# Mutating a nanobody against a single-stranded DNA-binding protein

The target is the single-stranded DNA-binding protein of Fructobacillus fructosus.

Target sequence: MINRVVLTGRLTKDVEVRYTQSGVAVGSFNLAVQRPFKDANGERESDFINAVIWRKAAENFANFTGKGALVAIEGRLQTRN

Starting nanobody, numbered sequentially along the chain: QVQLQESGGGLEQAGDSLRLSCAASGLTLSKRNMGWFRQAPGKEREFVAYISGIDGSTYYTNSVKGRFTISRDNAKNTVYLQMNSLKPEDTAVYYCARILGAGDYRSTDTVSYWGQGTQVTVSS

The predicted pose of the binder on its target:
């Protein structure tokens, strides 16, 4: 089944990297995605998307980026509590 | 929020040693690149030393190679600059820096956070 998300946005803070008991890197981040249209006040709102990146990519992402960085991501939509 | 705080600067004689420390708060230094820059009076801020957060590789400007050593202690969230065989030419304000992996680590353009600076003065 198709489940693919592609977003461009800015990091709202530095990526948070943690490790599982087995040593796998997990990177948590929040992405501000600006909407393509202005509201009645002439302002563009953003959607704030929580995301997780795994393993070596998590470490590299945290290393290469910082708060406010413009990034593009591709992944799967996942629900959780 | 994110704060880098240097300490350990002071007045030294040529040939002496000095250790600078940089403690971070609001940001975990593990896997992040860090460096030291310095600024002498009337000059631009220049690169001194770099440590990679990915593999721990270190790089130094030519004038300090063999004399200065950058290191880190992730448990203390701290980066160090050990400065041996000090020369009067090393006199400057030393700045701790968090360096983004995208770009040239020798350029100030890649620095996302600066410390406040600590004065190192070396008399002959």

Every structure here is modelled, so each effect on binding is a prediction rather than a measurement.

## Round 1

Where does the S112->Q variant stand relative to the starting nanobody in predicted binding?

Result: Ahead of it. S112, in the binder's CDR3 loop, has no lasting target contact, whereas the longer glutamine hydrogen-bonds to target D14. Binder R98 also trades its salt bridge with D14 for hydrogen bonds to the backbone of target A62 and N63. Either change may contribute. This variant becomes the parent sequence, on which further mutations are made.

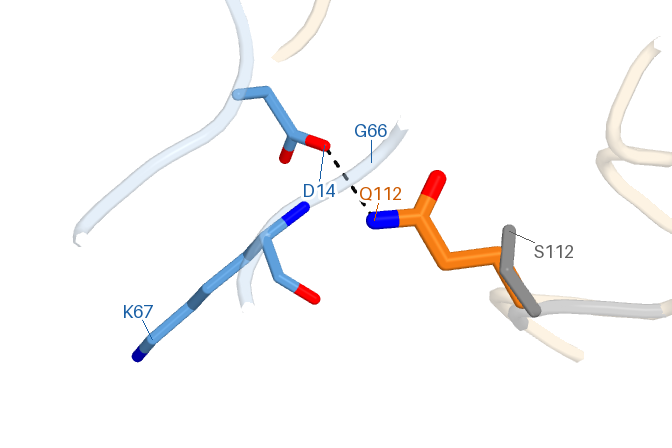
S112->Q near target D14, G66 and K67, with the old side chain gray, the new one orange and target residues blue. Each close-up shows one of several predicted models, with close polar atoms joined by dashes; the text follows the consensus of the predictions, so the two can differ.

## Round 2

Is the interaction with the target likely to be reinforced by L100->G?

Result: No, it is predicted to be severely undermined. In the parent sequence, L100 of CDR3 rests against target T65, and the variant has no reliable bound arrangement. Glycine probably removes useful packing and may loosen the loop. L100 stays.

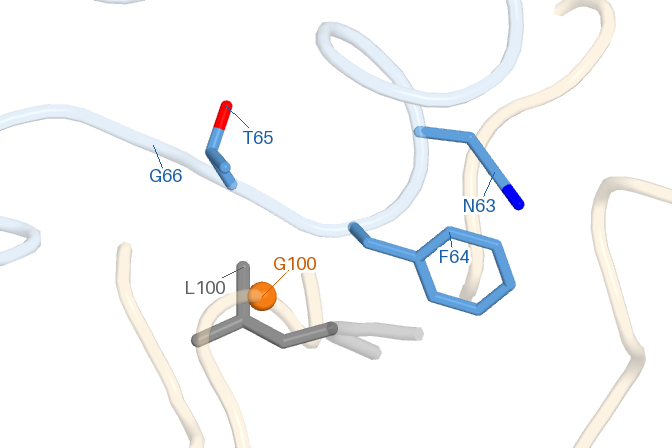
L100->G beside target N63, F64, T65 and G66.

## Round 3

Does predicted binding rise after R32->I?

Result: No, it falls steeply. Binder R32, in CDR1, hydrogen-bonds to the backbone of target V15. Isoleucine lacks arginine's reach and side-chain donors, which may be why the variant cannot be placed confidently on the target. R32 is retained.

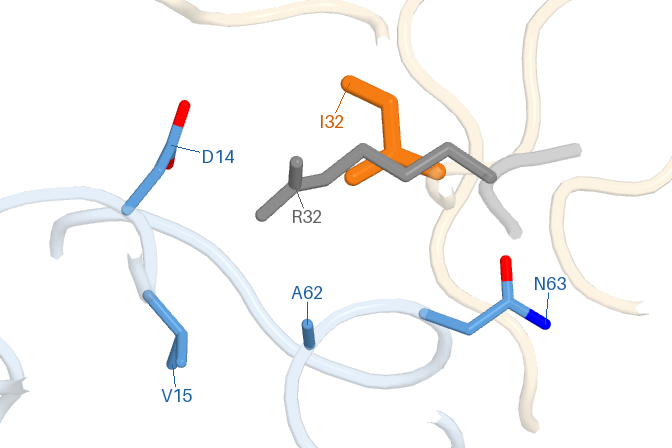
R32->I with target D14, V15, A62 and N63.

## Round 4

Do R32->Y and Y113->A together do anything to binding?

Result: Yes, they are predicted to weaken it greatly. The pair replaces both the arginine that bonds to target V15 and the CDR3 tyrosine that lies against target D14 and hydrogen-bonds to it. No dependable complex emerges, and either loss could be responsible. Neither mutation is kept.

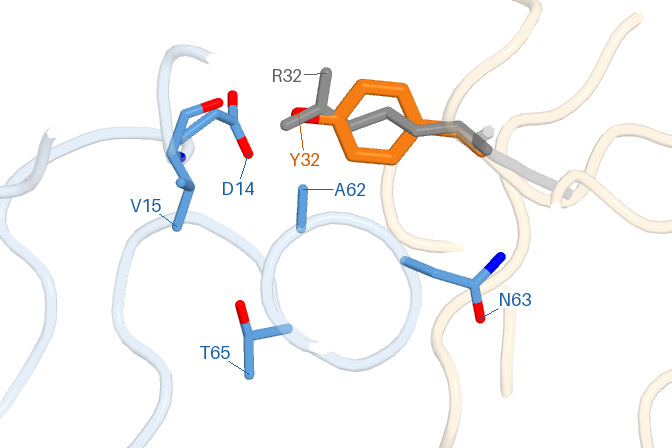
R32->Y, overlaid on the earlier design's pose, near target D14, V15, A62, N63 and T65.

## Round 5

Where does a variant with G53->L and A102->V stand relative to the parent sequence?

Result: Far behind it in predicted binding. Binder G53 in CDR2 only grazes target N63, as A102 in CDR3 does target F64. The larger, branched side chains might crowd this helical patch, but the variant's placement is too uncertain to show that. Both mutations are dropped.

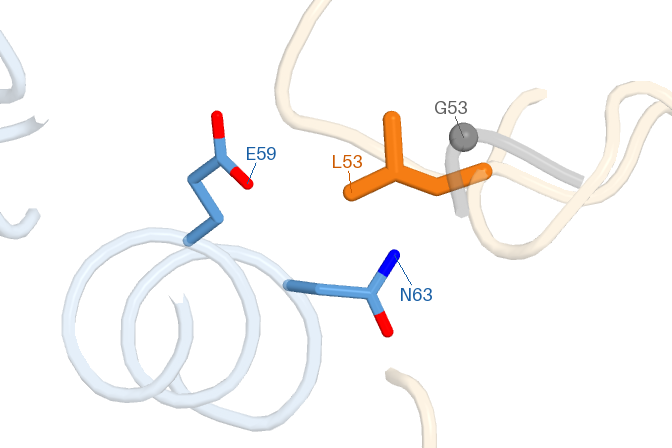
G53->L, superimposed on the earlier design's pose, beside target E59 and N63.

## Round 6

Are N33->S and A102->S likely to reinforce the interaction?

Result: Yes, reinforcement is predicted. In CDR1, S33 keeps the hydrogen bond that asparagine makes to target N63 and adds one through its own backbone. Binder S102 turns a glancing contact with target F64 into packing and a hydrogen bond to that residue's backbone.

Elsewhere, binder R32 gains a bond to the backbone of target A62, binder I54 meets target F64, and binder R98 bonds to the side chain of target N63. Binder K31 loses its salt bridge to target E59 and its backbone bond to N63. Small polar side chains may allow a closer fit, though neither mutation can be credited alone. Both enter the parent sequence.

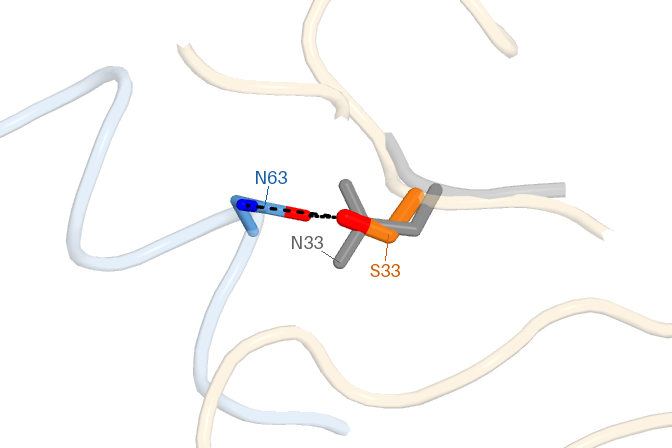
N33->S next to target N63.

## Round 7

Does binding rise after I54->K and T110->S?

Result: Yes, predicted binding rises. In CDR2, I54 sits against target F64, while its lysine replacement only brushes target K56, N60 and N63. Position 110 in CDR3 makes no persistent contact with either side chain. The contacts do not explain the gain, but both mutations carry forward.

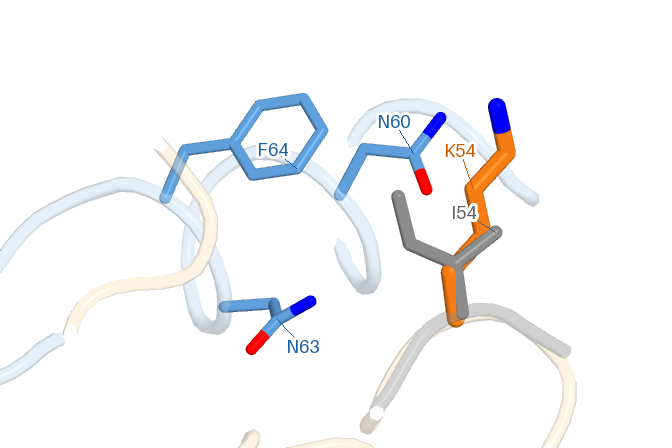
I54->K near target N60, N63 and F64.

## Round 8

Do S102->R and Q112->S affect binding at all?

Result: Yes, they weaken it sharply in the prediction. Binder R102 still leans on target F64 but lacks serine's bond to its backbone. Binder S112 gives up the bond to target D14, and binder R98 loses its bond to the side chain of target N63. The thinner hydrogen-bond network plausibly explains the drop. The parent sequence stands.

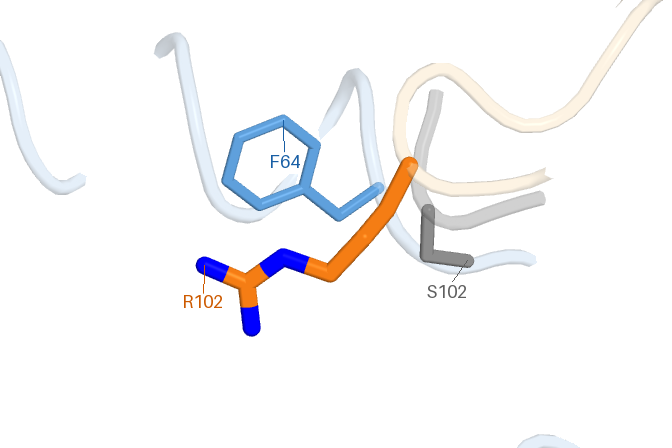
S102->R beside target F64.

## Round 9

How does a variant with R32->W and G101->I compare with the parent sequence?

Result: It trails far behind in predicted binding. Binder R32 bonds to the backbone of target V15 and A62, while G101 in CDR3 pairs backbone to backbone with target N63. The variant finds no convincing placement. Tryptophan may fail to reproduce arginine's bonds, and isoleucine may hinder the close backbone approach. Neither is adopted.

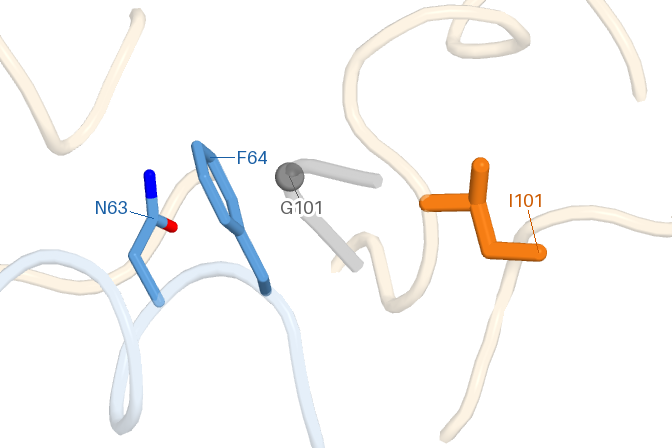
G101->I, laid onto the earlier design's pose, with target N63 and F64.

## Round 10

Is the interaction likely to be reinforced by K54->Q with G101->L?

Result: No, it is expected to be badly undermined. The variant has no trustworthy bound structure. Binder K54 only skims the target, so disturbing the backbone bond from binder G101 to target N63 seems the likelier cause, although the pair cannot be separated. Both mutations are discarded.

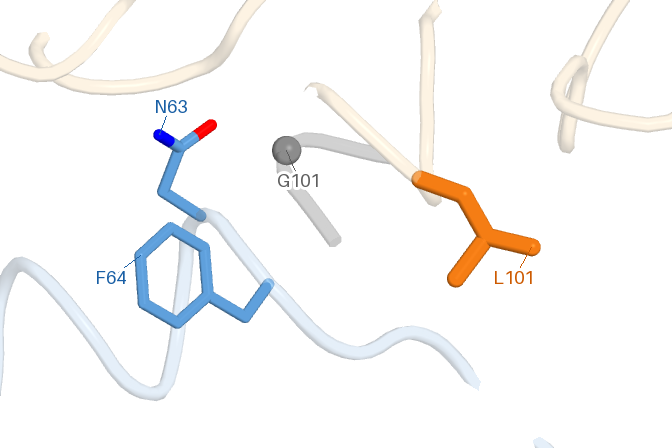
G101->L, overlaid on the earlier design's pose, near target N63 and F64.

## Round 11

Does binding rise after K31->F and S102->A?

Result: Yes, it is predicted to rise. Binder K31 in CDR1 touches target E59 but holds a positive charge near target K56. Phenylalanine removes that like-charge pairing and spreads across target V17, E59 and A62, a partly nonpolar patch that plausibly suits a ring. Binder A102 keeps the packing with target F64 but loses serine's hydrogen bond. Both mutations join the parent sequence.

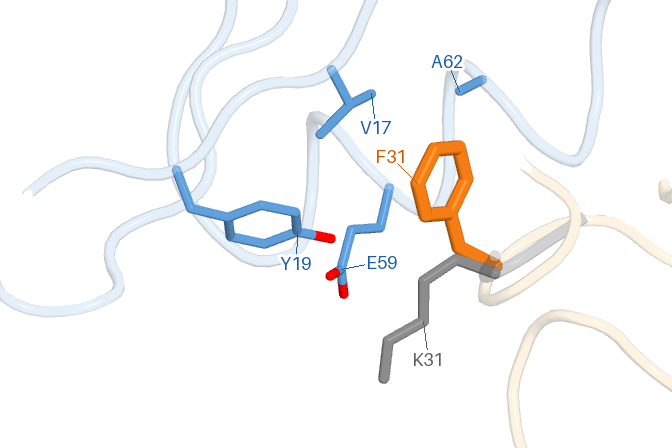
K31->F among target V17, Y19, E59 and A62.

## Round 12

Do S33->N and Q112->S do anything to binding?

Result: Yes, they greatly weaken predicted binding. Binder N33 keeps a side-chain bond to target N63 but loses the backbone one, and binder S112 no longer holds target D14. Binder R98 exchanges its hydrogen bonds to N63 for a salt bridge with D14. New contacts with N63 from binder F31 and K54 apparently do not compensate. S33 and Q112 remain.

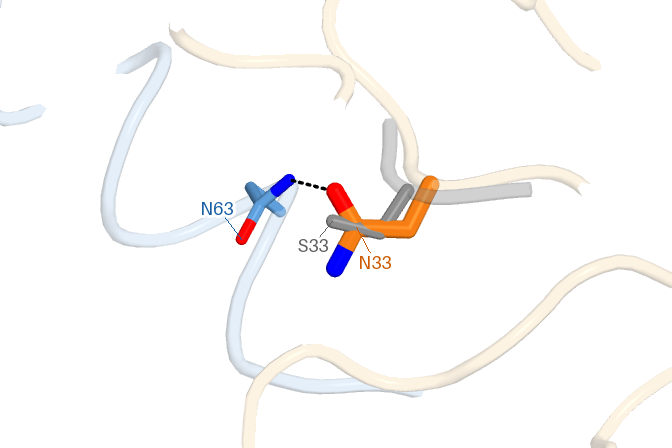
S33->N beside target N63.

## Round 13

Where do F31->I and Y113->D leave the binder relative to the parent sequence?

Result: Far behind in predicted binding. Binder I31 touches target V17 but no longer E59 or A62. Binder D113 loses tyrosine's packing and hydrogen bond with target D14, whose negative charge may repel it. Binder R98 again forms a salt bridge with D14, losing its bonds to target A62 and N63, while binder Q112 gains a bond to the backbone of target K67. The losses appear to dominate, and neither mutation is kept.

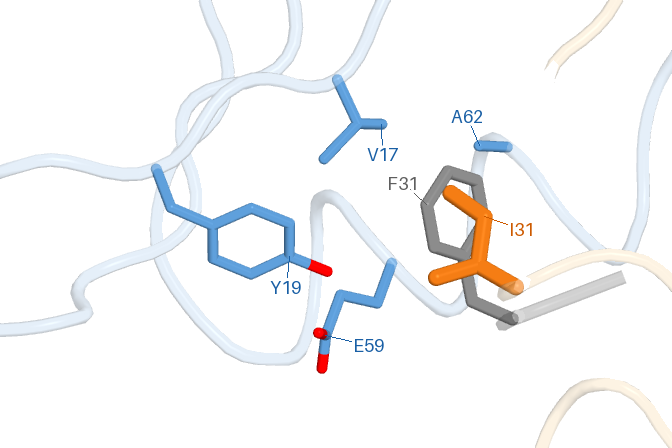
F31->I with target V17, Y19, E59 and A62.

## Round 14

Are R98->Y and G101->A likely to reinforce the interaction?

Result: No, they are predicted to undermine it severely. Binder R98 bonds to the backbone of target A62, N63 and T65 and to the N63 side chain, a network tyrosine is unlikely to reproduce. Alanine may also disturb the bond from binder G101 to N63. With no reliable complex, their shares are unclear. The parent sequence is unchanged.

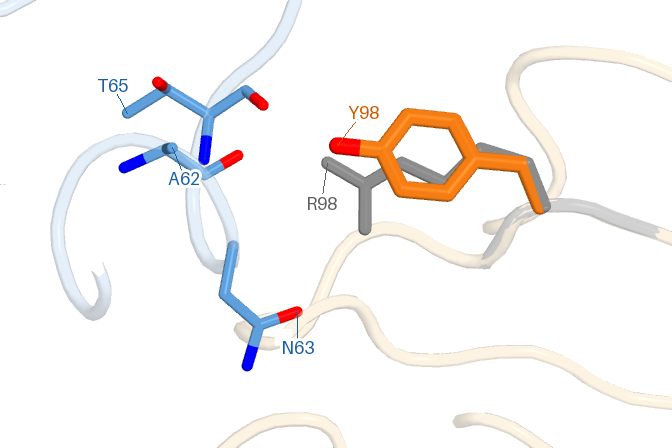
R98->Y, superimposed on the earlier design's pose, near target A62, N63 and T65.

## Round 15

Does binding rise after G53->H and G101->Q?

Result: No, predicted binding falls a long way. Both binder glycines lie near target N63, G53 in faint contact and G101 hydrogen-bonded. The variant's position on the target is unresolved, which suggests that polar bulk suits this area no better than nonpolar bulk. Both glycines stay.

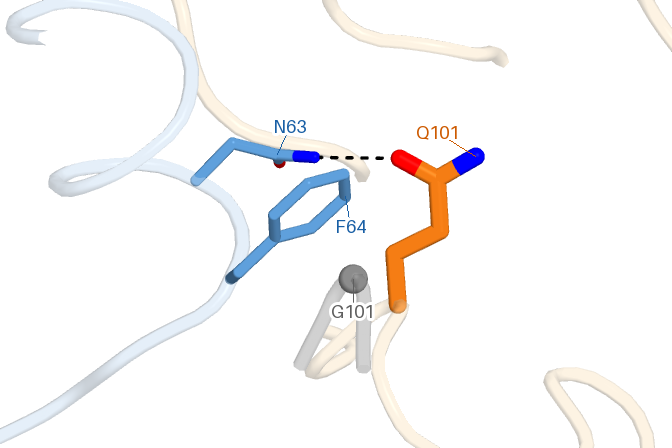
G101->Q next to target N63 and F64.

## Round 16

Does combining L100->G with Q112->S affect binding at all?

Result: Yes, it is expected to weaken binding drastically. The pair removes the leucine resting on target T65 and the glutamine bonded to target D14, and no credible complex results. L100->G is already damaging alone in round 2, so this says little about position 112. Neither carries forward.

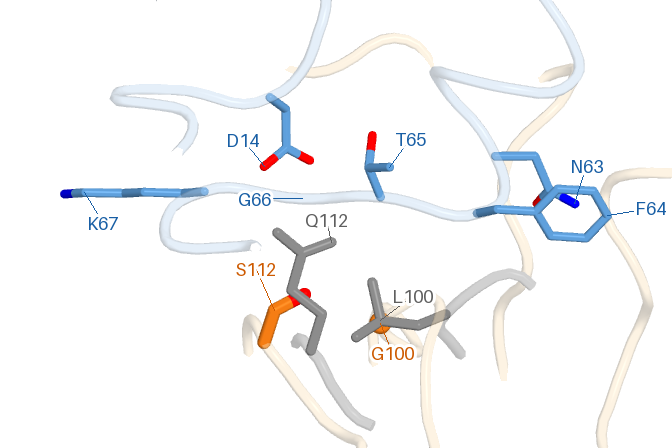
L100->G and Q112->S with target D14 and N63 through K67.

## Round 17

Where does a variant with G101->S and A102->Q stand against the parent sequence?

Result: Behind it in predicted binding. Binder S101 contacts target N63 and bonds to its backbone, but glycine's backbone-to-backbone pairing is gone. Binder Q102 keeps the packing with target F64 and adds a bond to its backbone. The added contacts do not explain the decline; losing glycine's backbone geometry might. Both mutations are set aside.

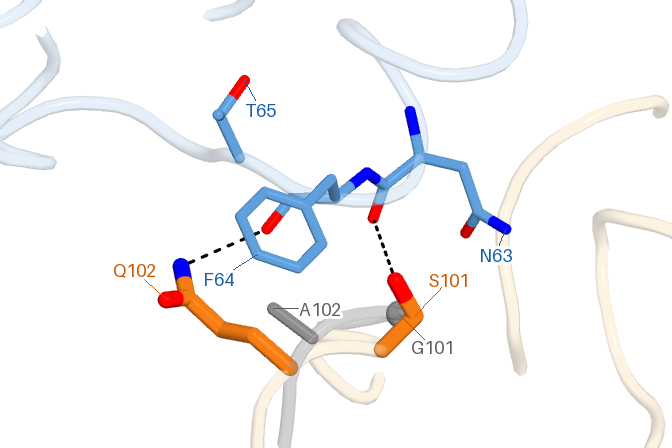
G101->S and A102->Q beside target N63, F64 and T65.

## Round 18

Is the interaction likely to be reinforced by F31->K?

Result: No, it is predicted to be undermined. Lysine keeps contact with target E59, loses target V17 and A62, and again puts a positive charge near target K56. This single mutation shows that F31 contributes in its own right, probably through broader packing and less repulsion. F31 stays.

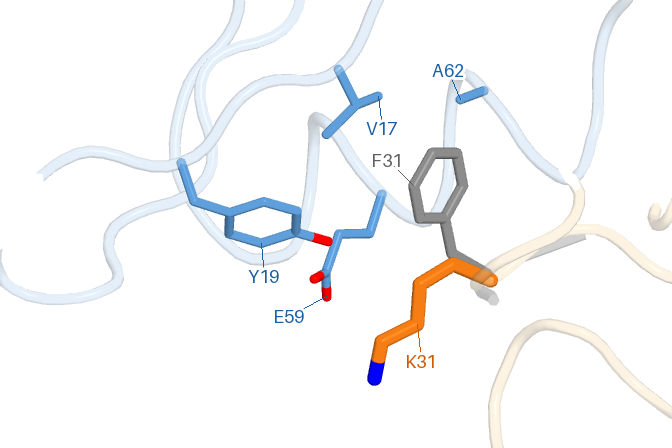
F31->K among target V17, Y19, E59 and A62.

## The resulting design

The best design comes from round 11 and is predicted to bind far better than the start. It carries K31->F, N33->S, I54->K, T110->S and S112->Q, with position 102 back at alanine.

Final sequence: QVQLQESGGGLEQAGDSLRLSCAASGLTLSFRSMGWFRQAPGKEREFVAYISGKDGSTYYTNSVKGRFTISRDNAKNTVYLQMNSLKPEDTAVYYCARILGAGDYRSTDSVQYWGQGTQVTVSS

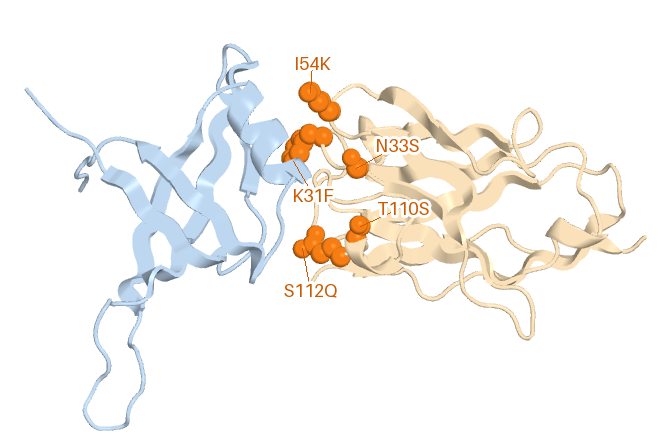
The whole final complex, with the target pale blue, the binder pale orange and side chains that differ from the start as orange spheres.

## What this target wants from a binder

The predictions favor hydrogen bonding to target N63 and the exposed backbone nearby. On the binder, that means arginines at 32 and 98, serine at 33 and glycine at 101, although the evidence for 33, 98 and 101 comes only from paired mutations. At target D14, they favor neutral hydrogen-bonding partners, binder Q112 and Y113, which may free binder R98 to engage N63.

For packing, they favor an aromatic ring at binder 31 against target V17, E59 and A62, leucine at binder 100 against target T65, and a small alanine or serine at binder 102 beside target F64.

They argue against a positive charge near target K56 and against replacing binder R32 or stripping the side chain from binder L100. Paired mutations also caution against added bulk at binder 53, 101 and 102, and against an acidic residue facing target D14.